# Nanobody substitutions against the RusA-like resolvase from Klausavirus

The target is a RusA-like resolvase from Klausavirus; the sequence shown may be one domain of it.

Target sequence, numbered from its first residue: MMLHNPPLIIVAHVPMVDALNANKGGHWGSTSPKVKVLREQGGWLMREKHKGRNVYFERCHINVRVLFPNKDRNRDTMNYYPTSKAHVDGFIDAKLAANDHEGIVIGPHLWPTRELSGIPRIAKFIYTIHHLDSTYE

Starting nanobody, numbered sequentially from its first residue: QVQLVESGGGLVQAGGSLRLSCAASGSISSISYMGWYRQAPGKQRDFLAVINSDGDTDYADSVKGRFTISRDNAKNTAYLQMNSLKVEDTAVYYCAAVPADSPSTLYWGQGTQVTVSS

A model of the two together, with the target as the first chain:
Amino acid sequence: MMLHNPPLIIVAHVPMVDALNANKGGHWGSTSPKVKVLREQGGWLMREKHKGRNVYFERCHINVRVLFPNKDRNRDTMNYYPTSKAHVDGFIDAKLAANDHEGIVIGPHLWPTRELSGIPRIAKFIYTIHHLDSTYE
Amino acid sequence: QVQLVESGGGLVQAGGSLRLSCAASGSISSISYMGWYRQAPGKQRDFLAVINSDGDTDYADSVKGRFTISRDNAKNTAYLQMNSLKVEDTAVYYCAAVPADSPSTLYWGQGTQVTVSS
Repeated sequence: MMLHNPPLIIVAHVPMVDALNANKGGHWGSTSPKVKVLREQGGWLMREKHKGRNVYFERCHINVRVLFPNKDRNRDTMNYYPTSKAHVDGFIDAKLAANDHEGIVIGPHLWPTRELSGIPRIAKFIYTIHHLDSTYE
Repeated sequence: QVQLVESGGGLVQAGGSLRLSCAASGSISSISYMGWYRQAPGKQRDFLAVINSDGDTDYADSVKGRFTISRDNAKNTAYLQMNSLKVEDTAVYYCAAVPADSPSTLYWGQGTQVTVSS
């Protein structure tokens, strides 16, 4: 029987001052200093996972939960897609998968949660990366 | 694997100044985020200031204009300049850091006592 590969869990701490928000976009291009910092953070997060074993994915699906530092009713989790995208690009730079083609890396898909980060002014981005079998998807 | 050591705390009269330092050591090449927090007895740990690797900062409203965070990237050290100190600033001050090469972990120092007397 084929072995079931467990999902990979990645946690990133992001100060709210560095989080990219789609409603405040327009000035956050791929060359933005904040995009570069978040992408580099993603690369290091993935390198941490490689340090004990090879974690390369032929295909994957990425879910992300954003744990905000407080219960700000004006925040919409989906607006933080640009932050999560920068992280995922960094994961791919550090060999999560061959590239970010939609048939290889699906997501990130953001899910709201009531859970808070527990750290003032710092959010937690929690990624769950699932293996996808190339023969079925 | 990473240790944070705060220094510069002590006793000071109201209206005075102190400068806190937080030195990061261990198996790290650089720090992506450093911040300062404080906790008075019986209270929750409060945010004061954060600085990222590009020098961007954020401050709690209660300390804006009185406290300034800075960093020396070559020494992996953050500083908190505290001016116009008030008795209500009395607390244990904690440094927090996220290393660039192990960003899944938020490290905390053991704290340094600041006591402001009237």

Every structure and every binding outcome described here was computed, not measured.

## Trial 1: Asn52Arg and Asp101Tyr

Together, Asn52Arg and Asp101Tyr seemed to diminish the predicted affinity, so the starting design remained the best design so far. Asn52, in CDR2 of the binder, had hydrogen-bonded to the target's Asp18 and rested against it. Asp101, in CDR3, had sat against the target's Trp44. The variant's interface could not be modelled reliably, so what Arg52 and Tyr101 would touch is unknown. Arginine's charge should suit Asp18, so charge does not explain the result; the extra bulk of both new side chains may be the problem. The pair was tested together, so neither substitution can be blamed alone.

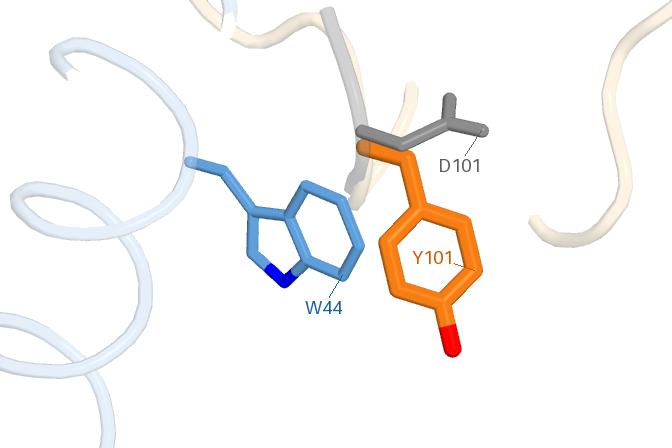
Close-up of Asp101Tyr near the target's Trp44, with the old side chain in gray, the new one in orange and the target in blue. The close-ups each come from a single predicted structure, whose polar contacts are dashed; the discussion ignores those that don't recur across predictions.

## Trial 2: Ala100Arg

In terms of binding the target, Ala100Arg presumably made the binder superior to the best design so far, and it was carried forward on that prediction. Ala100, in CDR3, had made only slight contact with the target's Trp44. In the model, Arg100 formed a salt bridge with the target's Glu40. Nearby, the backbone of the binder's Ser104 gained a hydrogen bond to Glu48, while Asn52 kept its hydrogen bond to Asp18 but no longer rested against it. The likely reason for the gain is charge: a positive side chain now faced an acidic residue that alanine could not engage.

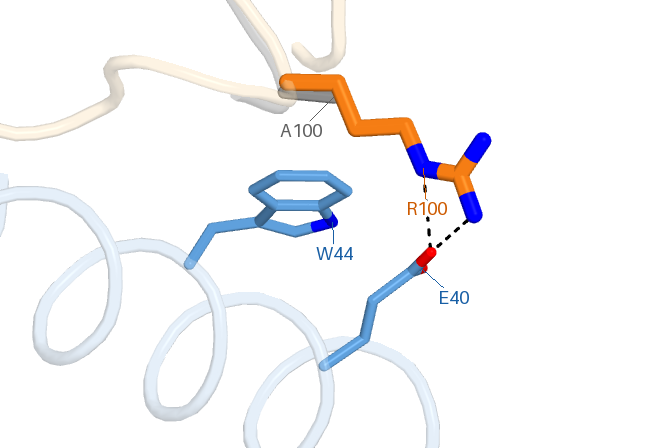
Close-up of Ala100Arg with the target's Glu40 and Trp44.

## Trial 3: Asp58Ala and Thr105Gly

Asp58Ala and Thr105Gly, when placed in the best design so far, were predicted to shift binding to the target unfavorably, and by a large margin. They were dropped. Asp58, in CDR2, had formed a salt bridge with the target's Arg121 and lain against Val17. Thr105, in CDR3, had only grazed His13. No trustworthy model of the altered interface came out. Alanine carries no charge, so losing the partner of Arg121 is a plausible cause, though the glycine substitution may have contributed.

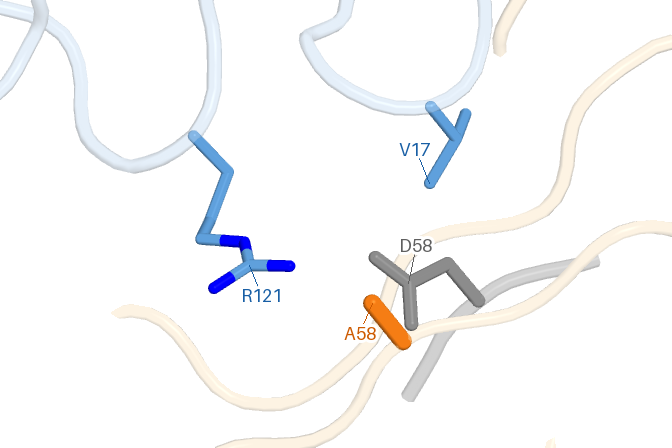
Close-up of Asp58Ala with the target's Val17 and Arg121.

## Trial 4: Asn52Tyr and Tyr59Asn

Of the two, the best design so far and the variant with Asn52Tyr and Tyr59Asn, the better predicted binder was clearly the best design so far; the variant fell far behind. Neither substitution was kept. Both positions are in CDR2. Asn52 had hydrogen-bonded to the target's Asp18, while Tyr59 had made only marginal contact with Arg121. The variant's contacts could not be placed with confidence. Tyrosine is much larger than asparagine, so crowding near Asp18 is a reasonable guess, but the pair does not show which change did the harm.

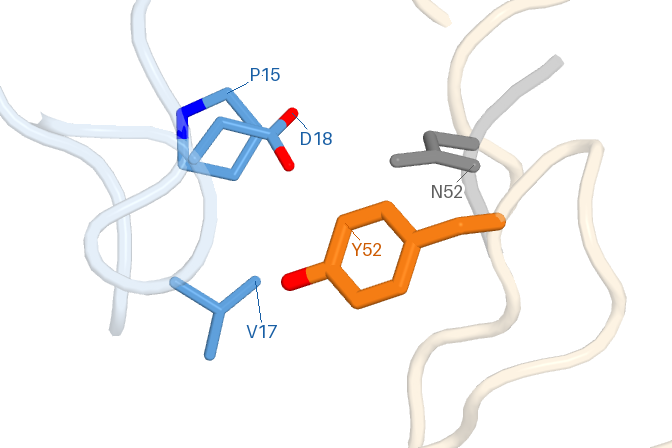
Close-up of Asn52Tyr with the target's Pro15, Val17 and Asp18.

## Trial 5: Pro103Ser

Carrying Pro103Ser, the binder was predicted to bind worse than the best design so far, and proline was retained. Pro103, in CDR3, had nestled among the target's Gln41, Trp44, Leu45 and Glu48. Ser103 kept contact with Leu45 and hydrogen-bonded to Glu48, but lost the rest. Changes also appeared in CDR2: Asn52 lost its hydrogen bond to Asp18, and Asp58 its salt bridge with Arg121. New contacts from Tyr33 and Asn52 to Val37, and from Val50 to Pro15, evidently did not compensate. Serine is probably too small and polar to replace proline's nonpolar surface here.

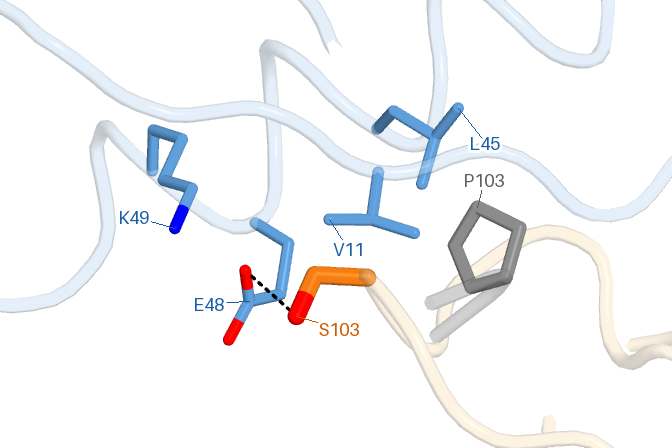
Close-up of Pro103Ser, with the old binder laid onto the new pose, and the target's Val11, Leu45, Glu48 and Lys49.

## Trial 6: Tyr59Leu

Tyr59Leu seemed to leave the predicted affinity about intact, and tyrosine stayed in the best design so far. This CDR2 residue had only brushed the target's Arg121, and leucine did the same. With so little contact before or after, a neutral prediction is unsurprising.

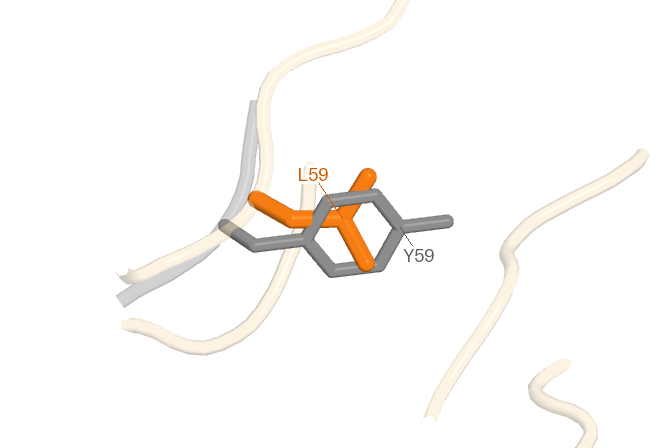
Close-up of Tyr59Leu, with no target residue close enough to be drawn.

## Trial 7: Pro103Glu and Leu106Arg

In terms of binding the target, Pro103Glu and Leu106Arg presumably made the binder far inferior to the best design so far. Both were discarded. Pro103 had sat among Gln41, Trp44, Leu45 and Glu48 of the target; Leu106, also in CDR3, had covered His13, Ile119 and Ile122. The variant yielded no dependable interface. The likely trouble is that both substitutions put charged side chains where nonpolar ones had been, but their separate effects are unknown.

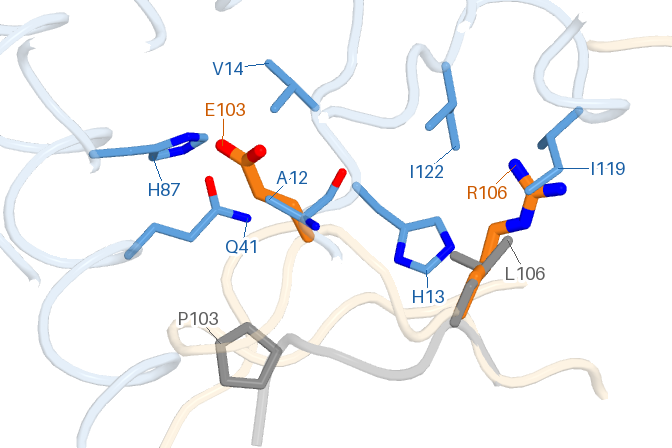
Close-up of Pro103Glu and Leu106Arg, laid onto the earlier design's pose, with the target's Ala12, His13, Val14, Gln41, His87, Ile119 and Ile122.

## Trial 8: Asp101Ser and Pro103Leu

Asp101Ser and Pro103Leu, when placed in the best design so far, were predicted to shift binding to the target strongly in the unfavorable direction, so neither was carried forward. Both sit in CDR3. Asp101 had rested on the target's Trp44, and Pro103 had touched Trp44 along with Gln41, Leu45 and Glu48. The new contacts could not be modelled with confidence, so the structures do not explain the drop. Leucine keeps position 103 nonpolar, which leaves open whether it or Ser101 was responsible.

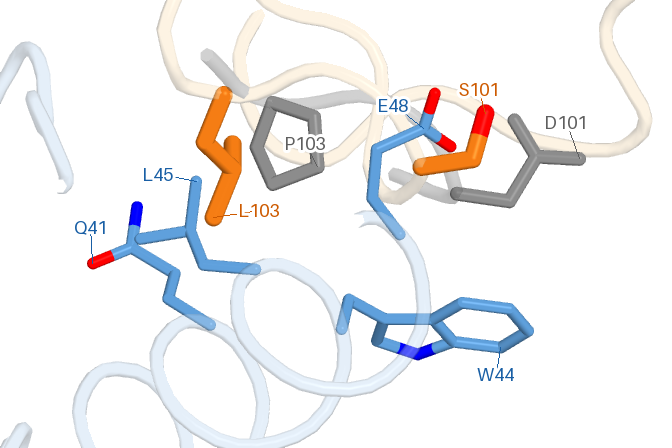
Close-up of Asp101Ser and Pro103Leu with the target's Gln41, Trp44, Leu45 and Glu48.

## Trial 9: Pro103Gln

Of the two, the best design so far and the Pro103Gln variant, the better predicted binder was the best design so far, by a wide margin. Proline stayed. Gln103 hydrogen-bonded to the target's Gln41 through its side chain and to His13 through its backbone, and it still touched Gln41 and Leu45. It gave up proline's contacts with Trp44 and Glu48, and the backbone hydrogen bond from Ser104 to Glu48 disappeared, while Arg100 moved against Trp44. The added hydrogen bonds apparently did not repay the cost of a polar side chain at this largely nonpolar spot.

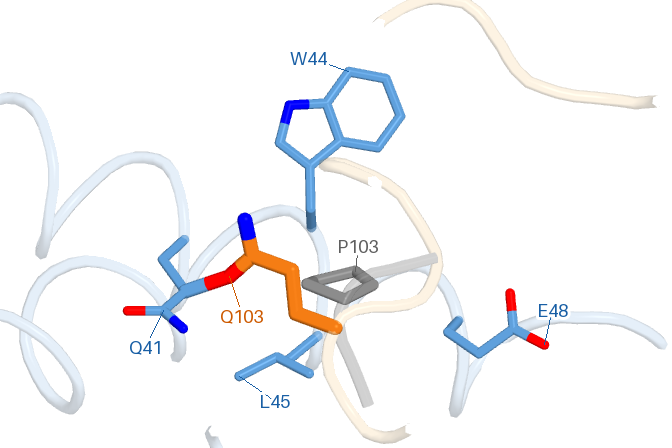
Close-up of Pro103Gln with the target's Gln41, Trp44, Leu45 and Glu48.

## Trial 10: Tyr33Phe and Pro103Leu

Carrying Tyr33Phe and Pro103Leu, the binder was predicted to bind better than the best design so far, and both substitutions were carried forward. Tyr33, in CDR1, had hydrogen-bonded to the target's Asp18 and contacted Pro15. Phe33 gave up that bond and instead covered His13, Pro15 and Ile122. Leu103 touched Gln41 and Leu45 and made backbone hydrogen bonds with His13, much as Gln103 had. Val50 now met Pro15, Val98 met His13 and Arg100 lay against Trp44, although the Ser104 backbone bond to Glu48 was lost. More nonpolar surface against the target is the likely benefit. Leu103 had failed beside Ser101, so its partner evidently matters, but the two substitutions here were not separated.

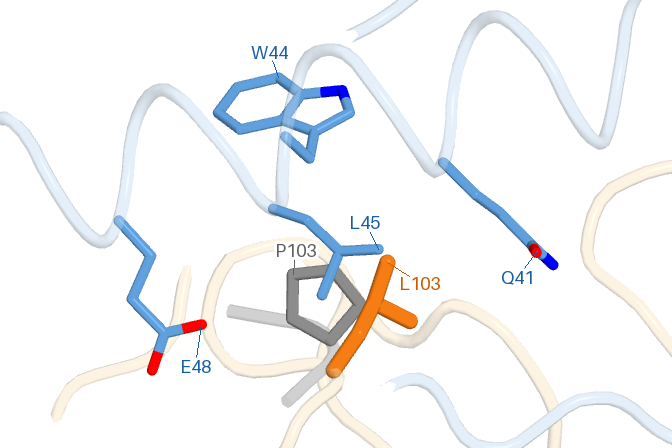
Close-up of Pro103Leu with the target's Gln41, Trp44, Leu45 and Glu48.

## Trial 11: Asp58Gln and Ser104Arg

Together, Asp58Gln and Ser104Arg seemed to diminish the predicted affinity severely, and both were rejected. Asp58 had paired with the target's Arg121 and lain against Val17. Ser104, in CDR3, had hydrogen-bonded to Glu48 and touched Val11. No reliable interface could be modelled for the variant. Glutamine is neutral and cannot keep the salt bridge, which may account for part of the loss. Arg104 would have a charge suited to Glu48, so its share remains unclear.

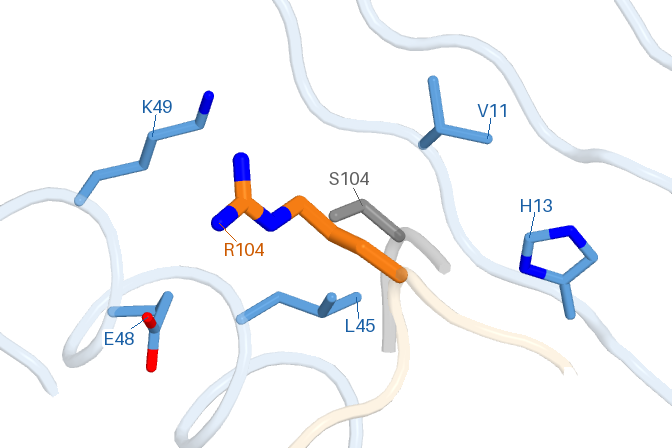
Close-up of Ser104Arg with the target's Val11, His13, Leu45, Glu48 and Lys49.

## Trial 12: Phe33Trp and Ser104Ile

In terms of binding the target, Phe33Trp and Ser104Ile presumably made the binder far inferior to the best design so far, which stayed unchanged. Trp33 still lay against Pro15 and Ile122, and its side chain hydrogen-bonded to the backbone of the target's His13. Ile104 made only faint contact with Val11, His13 and Leu45, and Ser104's hydrogen bond to Glu48 was gone. Isoleucine's inability to make that polar contact is one plausible cause, but the larger ring at position 33 could also have hurt.

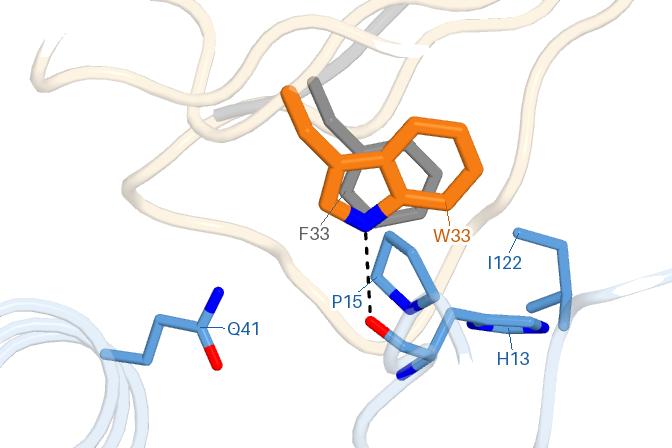
Close-up of Phe33Trp with the target's His13, Pro15, Gln41 and Ile122.

## Trial 13: Phe33Leu

Phe33Leu, when placed in the best design so far, was predicted to shift binding to the target unfavorably, again by a large margin. Phenylalanine was kept. It had covered the target's His13, Pro15 and Ile122, whereas the position of Leu33 could not be modelled reliably. Leucine is nonpolar too, so the likely loss is the broad aromatic ring.

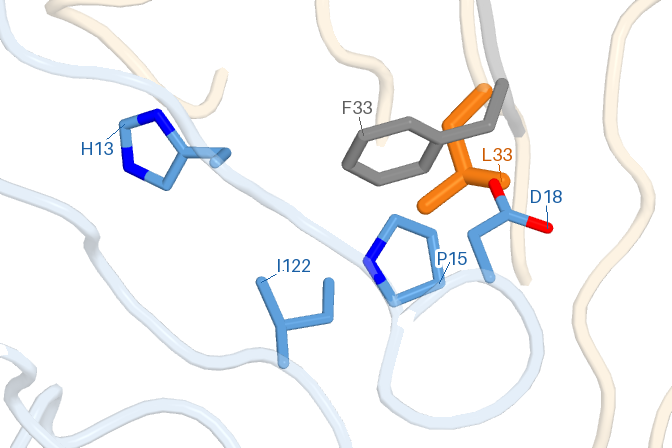
Close-up of Phe33Leu, laid onto the earlier design's pose, with the target's His13, Pro15, Asp18 and Ile122.

## Trial 14: Ser102Thr and Leu103Ile

Of the two, the best design so far and the variant with Ser102Thr and Leu103Ile, the better predicted binder was the variant, and both substitutions were carried forward. Position 102, in CDR3, touched the target's Glu48 only lightly before and after. Ile103 contacted Gln41, Trp44, Leu45 and Glu48, a wider set than Leu103 had reached, and its backbone hydrogen-bonded to Glu48 instead of His13. The backbone of Ser104 gained hydrogen bonds to His13 and Glu48, and that of Asp101 gained one to Lys51. Asp101 left Trp44, Val98 left His13, and Asp56 no longer sat close to the like-charged Asp18. Isoleucine's branched shape may suit the site better, though Thr102 could have helped.

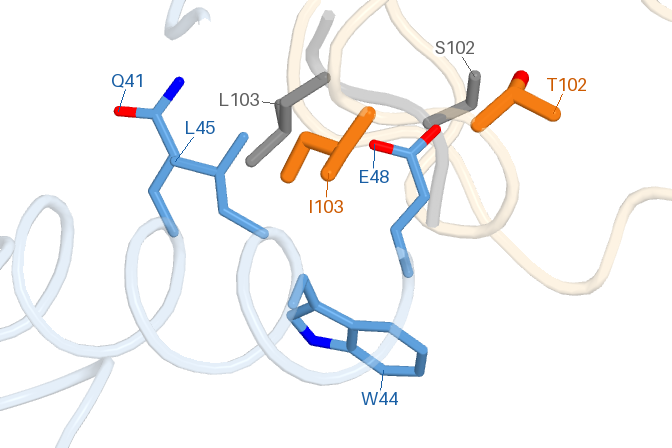
Close-up of Ser102Thr and Leu103Ile with the target's Gln41, Trp44, Leu45 and Glu48.

## Trial 15: Ile103Phe

Carrying Ile103Phe, the binder was predicted to bind far worse than the best design so far, so isoleucine remained. Phe103 touched only Gln41 and Leu45 of the target, losing Trp44 and Glu48. Backbone hydrogen bonds from position 103 and Ser104 to Glu48, and from Asp101 to Lys51, also vanished, as did Asp54's contact with Val37; Asp101 returned to Trp44. The phenyl ring is probably too bulky for this site.

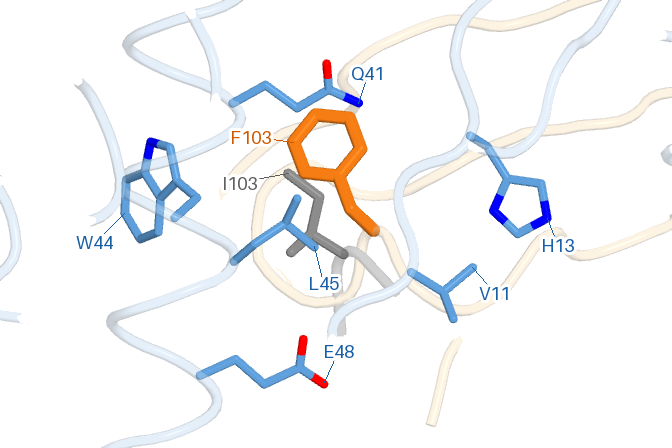
Close-up of Ile103Phe with the target's Val11, His13, Gln41, Trp44, Leu45 and Glu48.

## The final design

The best design overall came from trial 14. It carries Tyr33Phe, Ala100Arg, Ser102Thr and Pro103Ile relative to the start, and was predicted to bind far better, with a confidently modelled interface.

Final nanobody sequence: QVQLVESGGGLVQAGGSLRLSCAASGSISSISFMGWYRQAPGKQRDFLAVINSDGDTDYADSVKGRFTISRDNAKNTAYLQMNSLKVEDTAVYYCAAVPRDTISTLYWGQGTQVTVSS

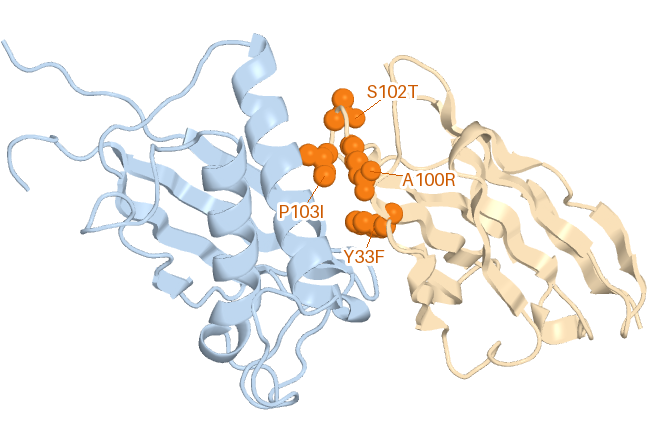
The whole final complex, with the target in pale blue, the binder in pale orange and the side chains that differ from the start as orange spheres.

## What this target wants from a binder

The predictions favor a nonpolar CDR3 centered on position 103, set against the target's Gln41, Trp44, Leu45 and Glu48. A mid-sized aliphatic side chain suits it: isoleucine served best, although it arrived with Thr102, and leucine's result depended on its partner. Serine, glutamine and phenylalanine each lost ground on their own, so small polar, larger polar and bulky aromatic side chains are best avoided there.

Position 33 favors phenylalanine against His13, Pro15 and Ile122. Leucine alone was far worse, while tryptophan was tried only alongside Ile104. At position 100, arginine was a clear predicted gain over alanine; it first paired with Glu40, and in the final model it lies against Trp44.

Several original residues seem worth keeping, with more doubt because their replacements were tested only in pairs. These are Asp58 for its salt bridge with Arg121, Asn52 for its hydrogen bond to Asp18, Ser104 for its hydrogen bonds to Glu48, and Leu106 for its nonpolar contact with His13 and Ile119. Position 59 looks more tolerant, since leucine changed little there. Tyr37, Phe47, Val50 and Trp108 also touch the target in the final model, but they were never varied, so their importance remains untested.